Nanobody design against a putative nitrite reductase small subunit

The target is a putative nitrite reductase small subunit from Sarcocystidae, and the sequence used may be only one domain of the protein. The site considered here combines strands near the N-terminus with strands and loops toward the C-terminus, and its surface mixes hydrophobic, polar and charged side chains.

Target sequence: METQIDSEGRVWYAAYSVEEVQRRPRRMVIDEQPVALWIWKNTPFAVDANCYHAGGALEQAVDIEEVSGQACIRCPLHRYVISIETGESFYQPVEFEKCPQTGKMVPVPLPWKSKGVKQRPHLAKVEGQRVWISLVPRKQPVASDKYAVATLNRE

The binder was a 122-residue nanobody (VHH), numbered sequentially along its chain rather than by an antibody scheme.

Starting sequence: QVQLVESGGGLVQAGGSLRLSCAASGSTFGINNRGWYRQAPGKQRELVAVILSNGKTFYADSVEGRSTISSDNAKNTVYLQLSSLKPEDTAVYYCNANLASLGSRGKSAAYWGQGTQVTVSS

Co-folded model of the target and the binder:
């Protein structure tokens, strides 16, 4: 696999071209670790490809939406909201209020909250019309680590 | 904070060998890549070798086959064995370490030692 080492000692692995990632999110395996790639507003992003909750394939999430100022995707299995920028998982709590016209309890959405980093983010850059990835090592535990295998049996 | 201390430099004749050491201390838990760079007078700092936390190594073309990077993770120390030394290898050798950080949002946390001089005489 093609590599570069930058002036600060980070190892960068050559990934897909910018054009390929712009057409759809991509999945690749680097050092037996599956990662998923997106480009949003000309910026590349990479996280662990298998969702922290149940291992869903995050590269299948083609729609990016802004949540709490961050580019986020929804996991295809259980719709968990994951920032591709930070790896944070977000949720939107509700409270129930009585509708004065009907007497029914209706959910009213509250502001988005973060569960913290659940999906390990990796570094990504564009150089020479190509995306490059630098892996974040798994010394500090992140919930997605348990699904960070090249072949995953989902149940 | 991480502190890095190089040792093992000195004067050596062409064709000789040296072993450089770099001890890391302080908050070392998140250290990812360890590496050696060198800077000759009037030149830019250049890569010599890098070792990842999983033991994978990378070498600059100029030293491939003549250098070996290794680590002792229990001592937080990396080594660079230089052999078949040439006058062109004369430089200050610096070690570095990169920390893995989940919260930095792309900010680099690289630490550098103060350097050790290697001089290769003909």
């Amino acid at each position: 696999m093609e590599t570069q080492i930058d002036s600060e000692g980070r190892v960068w692995y050559a990934a897909y071209s910018v054009e390929e990632v712009q057409r759809r999110p991509r999945r690749m395996v680097i050092d037996e670790q599956p990662v998923a790639l997106w480009i949003w507003k000309n910026t590349p992003f990479a996280v662990d490809a298998n969702c922290y909750h149940a291992g869903g394939a995050l590269e299948q999430a083609v729609d990016i939406e802004e949540v709490s100022g961050q580019a986020c995707i929804r996991c295809p299995l259980h719709r968990y909201v994951i920032s591709i920028e930070t790896g944070e998982s977000f949720y939107q709590p509700v409270e129930f209020e009585k509708c004065p016209q009907t007497g029914k309890m209706v959910p009213v959405p509250l502001p988005w909250k973060s569960k913290g980093v659940k999906q390990r983010p990796h570094l990504a850059k564009v150089e020479g019309q190509r995306v490059w990835i630098s892996l974040v090592p798994r010394k500090q535990p992140v919930a997605s680590d348990k699904y960070a295998v090249a072949t995953l049996n989902r149940e | 904070q991480v502190q890095l201390v190089e040792s093992g430099g000195g004067l050596v004749q062409a064709g000789g060998s040296l072993r450089l050491s770099c001890a890391a201390s302080g908050s070392t838990f998140g250290i990812n890549n360890r590496g050696w760079y060198r800077q000759a007078p009037g030149k830019q700092r250049e890569l010599v070798a890098v070792i990842l936390s999983n033991g994978k190594t990378f070498y600059a073309d100029s030293v491939e086959g003549r250098s070996t990077i290794s680590s002792d993770n229990a001592k937080n120390t990396v080594y660079l064995q230089l052999s078949s030394l040439k006058p062109e290898d004369t430089a200050v050798y610096y070690c570095n370490a990169n920390l893995a950080s989940l919260g930095s949002r792309g900010k680099s946390a690289a630490y550098w030692g103060q350097g050790t001089q290697v001089t290769v005489s003909s």

All structures were computed, and every effect on binding reported here came from a calculation, not an experiment. Each variant was built on the best design so far and compared with it. At the outset that was the starting nanobody, which could not be placed reliably on the target.

Variant 1. The CDR3 replacement K107T was predicted to weaken binding. It exchanged a long, positively charged side chain for a short, neutral one. Neither version had a trustworthy position on the target, so no contact could account for the difference, and the binder kept Lys107.

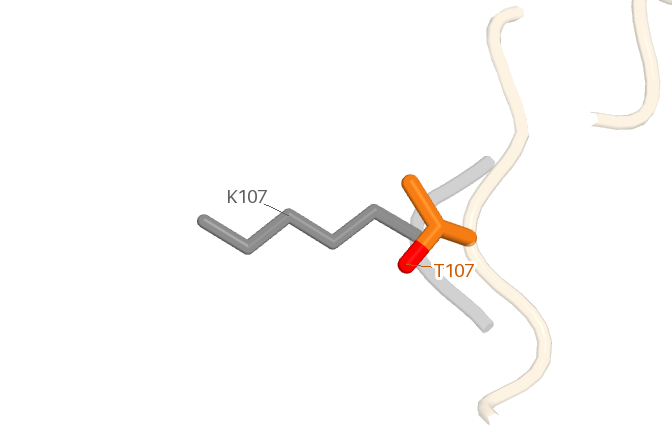
K107T is shown with no target residue near enough to draw; in the close-ups, the old side chain is gray, the new one orange and target residues blue. Each close-up shows one of several predicted models, with close polar atoms joined by dashes; the text counts only contacts that most of the models share.

Variant 2. L52R+N98D+R105L came out behind in the prediction. The set put a positive charge into CDR2, while in CDR3 it added an acid and traded an arginine for a leucine. The placement remained uncertain and the replacements came together, so the loss could not be traced to any one of them. The set was dropped.

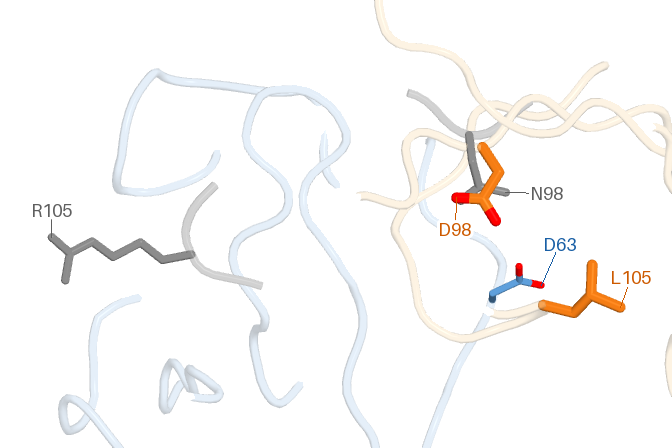
R105L and N98D are shown with target Asp63, the old binder overlaid on the new pose.

Variant 3. For N98R alone, the predicted effect was negative. A small amide in CDR3 became a long, basic side chain, but the nanobody still found no dependable docking position. With no contacts to explain the result, the starting sequence remained the best design so far.

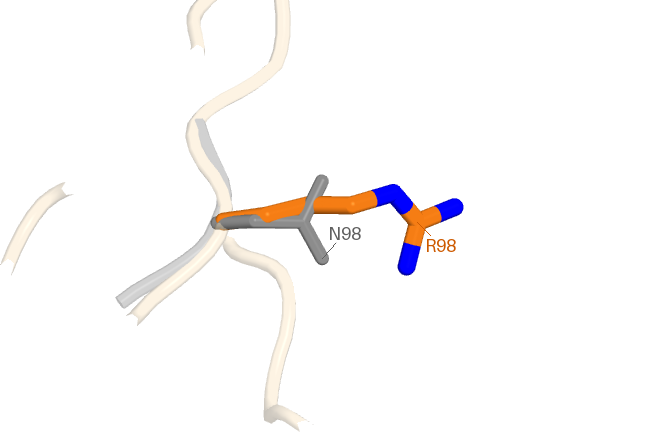
N98R is shown with the old binder overlaid on the new pose and no target residue within drawing range.

Variant 4. With A100G+L102I+S108D, predicted binding was weaker. These CDR3 replacements removed a methyl group, moved the branch point of a hydrophobic side chain and introduced a negative charge. The modelled complex was again too uncertain to interpret, and none of them was retained.

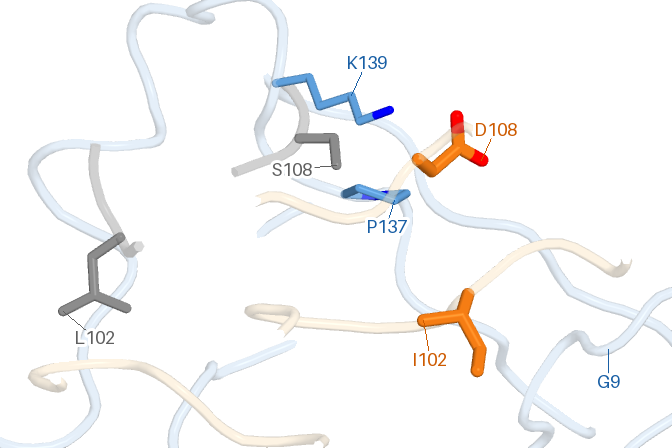
L102I and S108D are shown with target Gly9, Pro137 and Lys139, the old binder superimposed on the new pose.

Variant 5. G106L was predicted to strengthen binding greatly. The nanobody now took up a well-defined position, with the new CDR3 leucine resting against target Pro121, His122, Leu123 and Val136. Glycine has no side chain to offer this largely nonpolar patch. Leucine probably anchored the loop by covering it, and may also have limited the loop's flexibility. This became the best design so far.

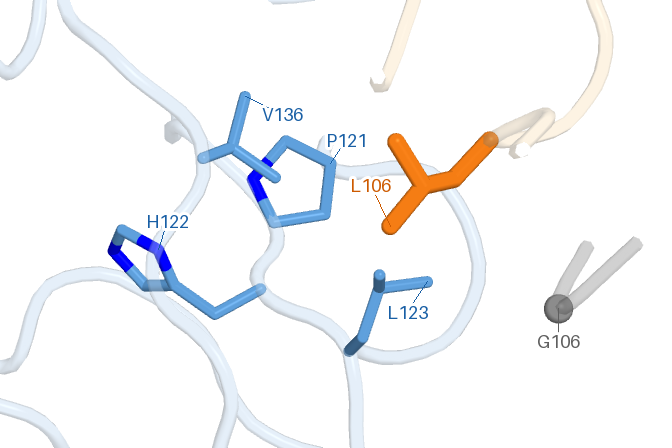
G106L is shown with target Pro121, His122, Leu123 and Val136, the old binder overlaid on the new pose.

Variant 6. F58A+N98D+A100P fell far behind in the prediction, and the defined binding position was lost. In CDR2, Phe58 had covered target Ile5 and Val11. In CDR3, Asn98 had hydrogen-bonded to the backbone of target Glu8 and Gly9 and leaned on Arg10, while Ala100 had touched target Val136. Removing the aromatic ring, placing an acid near Glu8 or constraining the loop with proline could each have done harm, but their effects were not separated. The set was discarded.

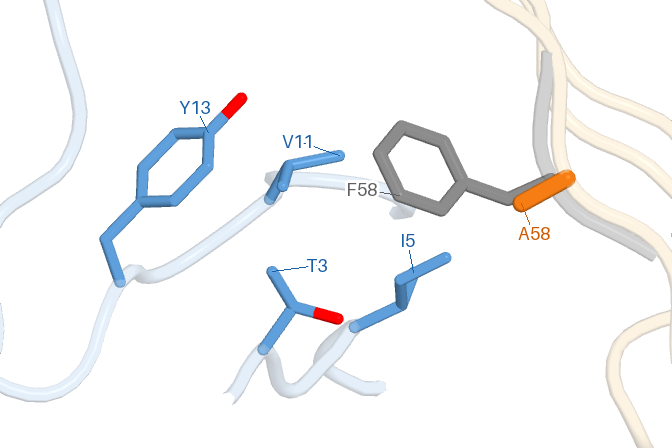
F58A is shown with target Thr3, Ile5, Val11 and Tyr13, the variant overlaid on the earlier design's pose.

Variant 7. N32I+R105S+A110H was expected to reduce affinity sharply. Binder Asn32, in CDR1, had formed a hydrogen bond to the backbone of target Leu135 and lain against Pro137. In CDR3, Arg105 had made a salt bridge with target Glu85, and Ala110 had sat against target Glu8. Isoleucine cannot make that side-chain hydrogen bond, serine cannot form a salt bridge, and histidine needs more room than alanine. Any of these might explain why the variant no longer docked convincingly, and it was set aside.

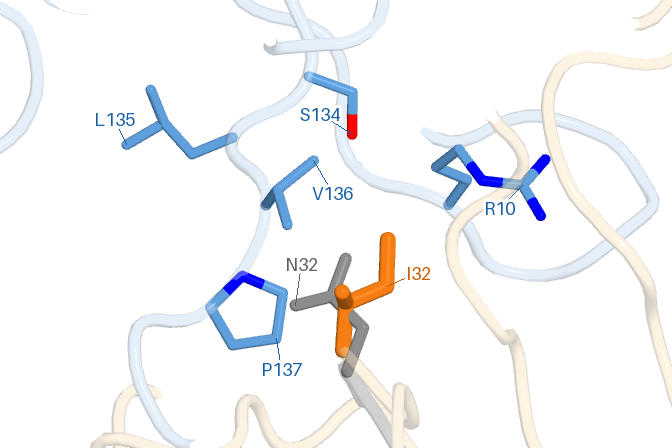
N32I is shown with target Arg10, Ser134, Leu135, Val136 and Pro137, the variant overlaid on the earlier design's pose.

Variant 8. Predicted binding was much weaker with N32K. This single replacement was enough to leave the nanobody without a reliable placement. Lysine can donate hydrogen bonds, but it is longer than asparagine and charged, so it probably could not fit beside target Pro137 while reaching the Leu135 backbone. Together with the preceding variant, this suggested a need for a compact polar side chain here. The binder kept Asn32.

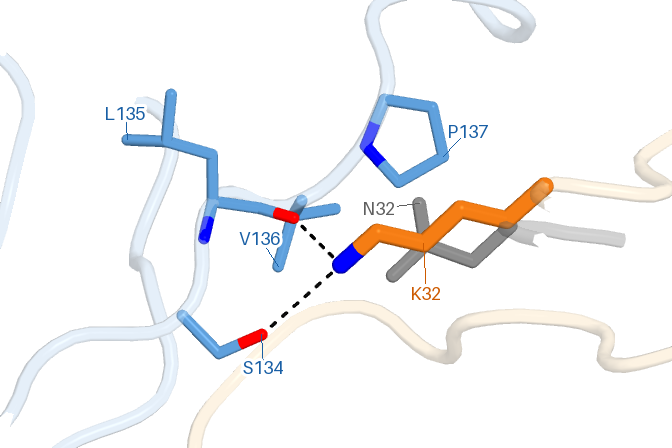
N32K is shown beside target Ser134, Leu135, Val136 and Pro137.

Variant 9. L102K had a strongly negative predicted effect. Binder Leu102 had nestled against target Pro121 and Gln140, and with lysine in its place the docking became uncertain. A likely reason is that the proline ring offers a nonpolar surface, which suits a branched hydrocarbon but gives a charged amine nothing in return for the water it would lose. Leu102 stayed.

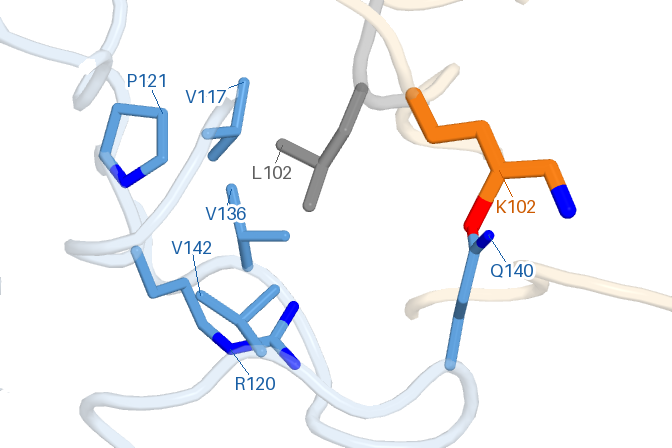
L102K is shown among target Val117, Arg120, Pro121, Val136, Gln140 and Val142.

Variant 10. S53T came out ahead in the prediction. In CDR2, Ser53 had only grazed target Pro137 and Lys139, and Thr53 had no persistent contact in this model. Elsewhere, binder Asn98 settled against target Gly9 and the backbone of binder Leu99 gained a hydrogen bond to target Arg10, while binder Tyr37 lost its bond to the Gly9 backbone. The benefit therefore seemed indirect, perhaps a small shift in how the loops were seated. Thr53 was carried forward.

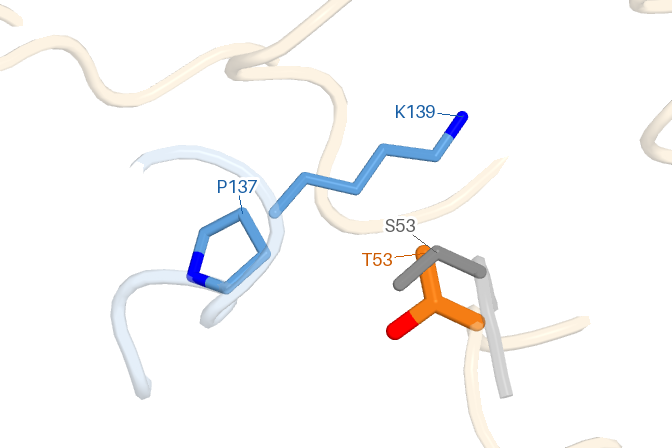
S53T is shown near target Pro137 and Lys139.

Variant 11. I31W+F58H+N98E was predicted to weaken binding severely, and no credible arrangement of the complex remained. Binder Ile31, in CDR1, had just brushed target Pro137. Phe58 had lain across target Thr3, Ile5 and Val11, and Asn98 had bonded to the backbone of target Glu8 and Gly9. Tryptophan added bulk, histidine made the ring more polar, and glutamate brought a negative charge close to Glu8. As in variant 6, positions 58 and 98 changed together, so neither could be singled out. Nothing was kept.

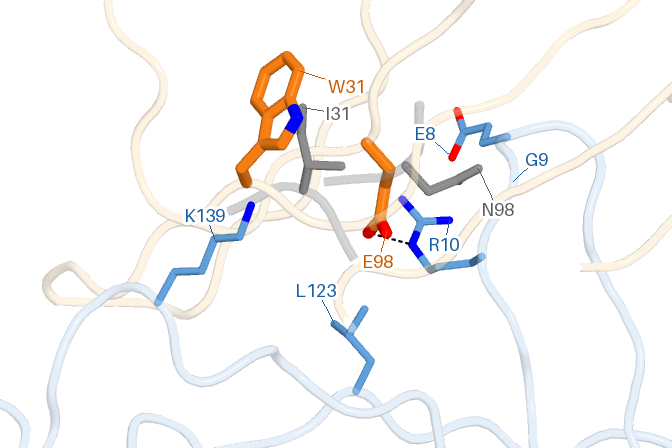
N98E and I31W are shown with target Glu8, Gly9, Arg10, Leu123 and Lys139.

Variant 12. For K56R+L102V+L106M, predicted binding was weaker. In CDR2, Arg56 preserved the salt bridge that Lys56 had made with target Asp31. Binder Val102 still met target Pro121 and Gln140, gave up Val136, and gained Val117, Val142 and a backbone hydrogen bond to Gln140. Binder Met106 stayed on target Pro121, His122 and Leu123 but also lost Val136. These conservative replacements left the complex intact, and poorer coverage of Val136 may have outweighed the new contacts. The set was not adopted.

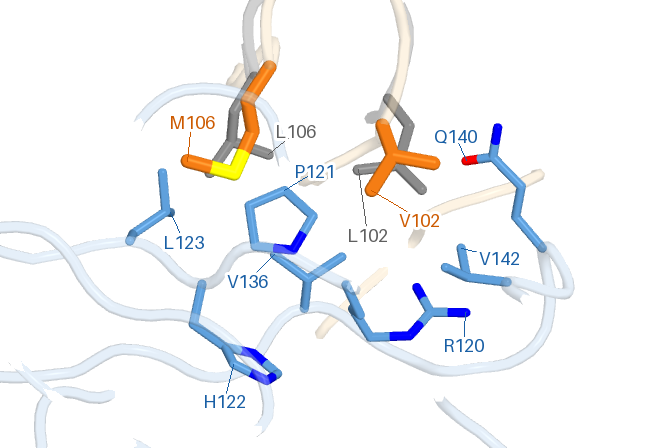
L102V and L106M are shown with target Arg120, Pro121, His122, Leu123, Val136, Gln140 and Val142.

Variant 13. R34M was expected to enhance affinity substantially. Neither side chain at this CDR1 position made lasting contact with the target. Neighboring binder Asn33 gained a hydrogen bond to the backbone of target Val11, while binder Tyr37 left target Gly9 and the backbone of binder Ala109 lost its bond to target Arg10. These shifts did not explain so large a gain. Possibly the uncharged methionine supported the nanobody's loops better than arginine had. Met34 joined the best design so far.

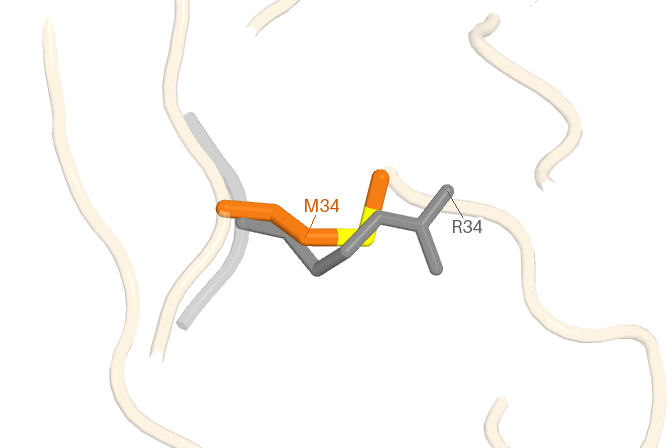
R34M is shown with no target residue close enough to appear.

Variant 14. The predicted effect of S108N was negative. Binder Ser108 had touched target Leu123, and the larger asparagine touched both Leu123 and Arg10. At the same time, binder Asn32 lost a hydrogen bond to target Arg10, and binder Asn33 lost its bond to the Val11 backbone. The extra bulk may have disturbed Arg10 and the polar contacts around it. Ser108 was retained.

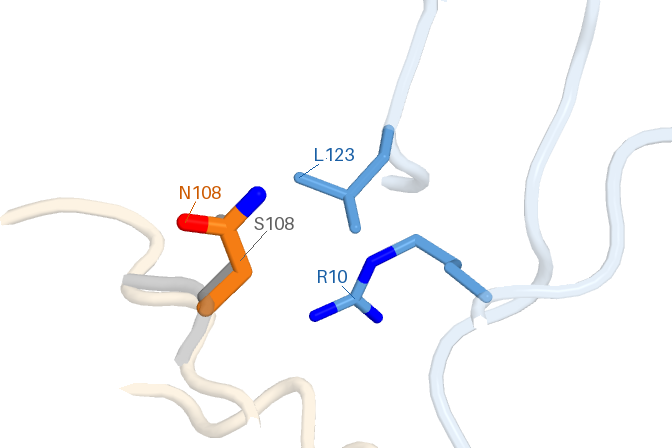
S108N is shown beside target Arg10 and Leu123.

Variant 15. G30R+N98V+A100V was predicted to strengthen binding. In CDR1, Gly30 had skimmed target Pro137, and Arg30 only skimmed Gln140. Binder Val98 remained against target Gly9 and Arg10 without asparagine's hydrogen bonds to the target backbone, so those bonds were evidently dispensable in this setting. Binder Val100 kept target Val136, left Leu123 and gained a backbone hydrogen bond to Gln140. Elsewhere, the backbone of binder Thr28 bonded to target Lys139, binder Thr53 met target Pro137, and binder Ser108 bonded to target Arg10. Binder Phe29 moved off Lys139, and the bonds from Asn32 to Arg10 and from Asn33 to Val11 were lost. The valines may have firmed up CDR3, but the gain could be credited only to the whole set, which was carried forward.

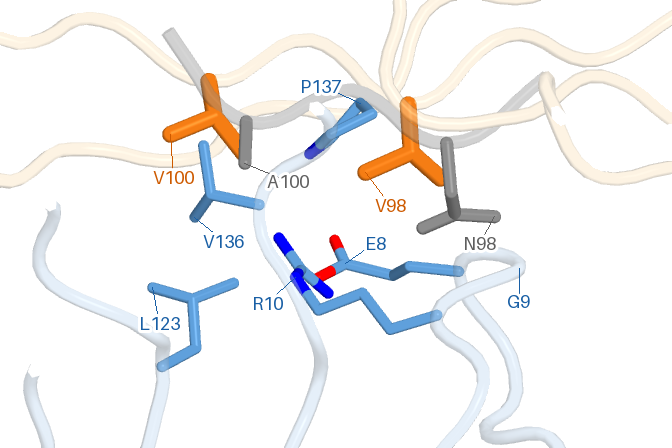
N98V and A100V are shown with target Glu8, Gly9, Arg10, Leu123, Val136 and Pro137.

Variant 16. With S108L, predicted binding was far weaker. Serine had hydrogen-bonded to target Arg10 while touching Leu123. Leucine lay against both and bonded to Arg10 through its backbone, and binder Leu106 regained target His122 and Val136. However, binder Asn32 lost its bond to the Leu135 backbone, Val98 left target Arg10, and framework Trp112 left target Glu8. As with asparagine, a larger side chain at position 108 seemed to gain local contact by unsettling other parts of the interface. The replacement was rejected.

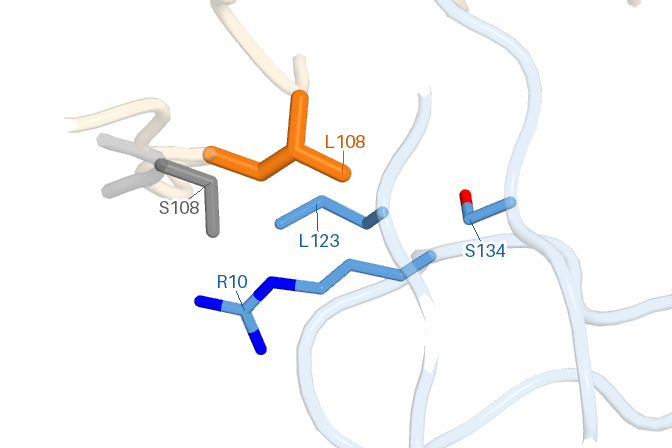
S108L is shown with target Arg10, Leu123 and Ser134.

The best design overall was variant 15, which carried G30R+R34M+S53T+N98V+A100V+G106L relative to the start. It had a confidently modelled interface, and its predicted binding was far stronger than that of the starting nanobody.

Final sequence: QVQLVESGGGLVQAGGSLRLSCAASGSTFRINNMGWYRQAPGKQRELVAVILTNGKTFYADSVEGRSTISSDNAKNTVYLQLSSLKPEDTAVYYCNAVLVSLGSRLKSAAYWGQGTQVTVSS

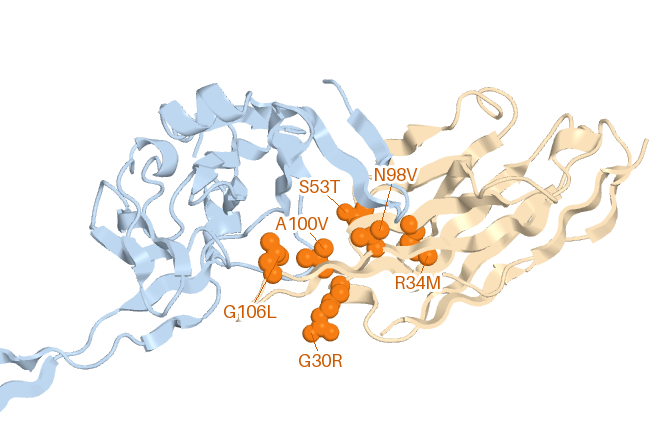
The whole final complex is shown with the target in pale blue, the binder in pale orange and the side chains that differ from the start as orange spheres.

Against this target, the predictions favored a hydrophobic CDR3 over the patch formed by target Pro121, Leu123 and Val136. Leucine at binder position 106 was the clearest case, with Leu102 on target Pro121 and Gln140, and Val100 on target Val136. They also favored a compact asparagine at binder position 32, bonded to the backbone of target Leu135, and a small serine at 108, beside target Arg10 and Leu123. Met34 and Thr53 each helped, apparently indirectly.

Other contacts in the favored design were never tested singly on the docked nanobody. Binder Val50, Leu52 and Phe58 supplied nonpolar cover for target Ile5 and Val11, and binder Lys56 paired its positive charge with target Asp31. Around the target's Glu8 to Arg10 segment, binder Asn33 and Asn96 made hydrogen bonds to the backbone, while Val98, Ala110 and Trp112 lay against it.

The predictions disfavored lysine at binder positions 32 and 102, and the larger asparagine or leucine at 108. Charged residues at 98 and replacements of Phe58 appeared only in variants that fell behind, although mostly alongside other changes. An added local contact was a poor guide on its own, since it could come at the cost of contacts elsewhere in the interface.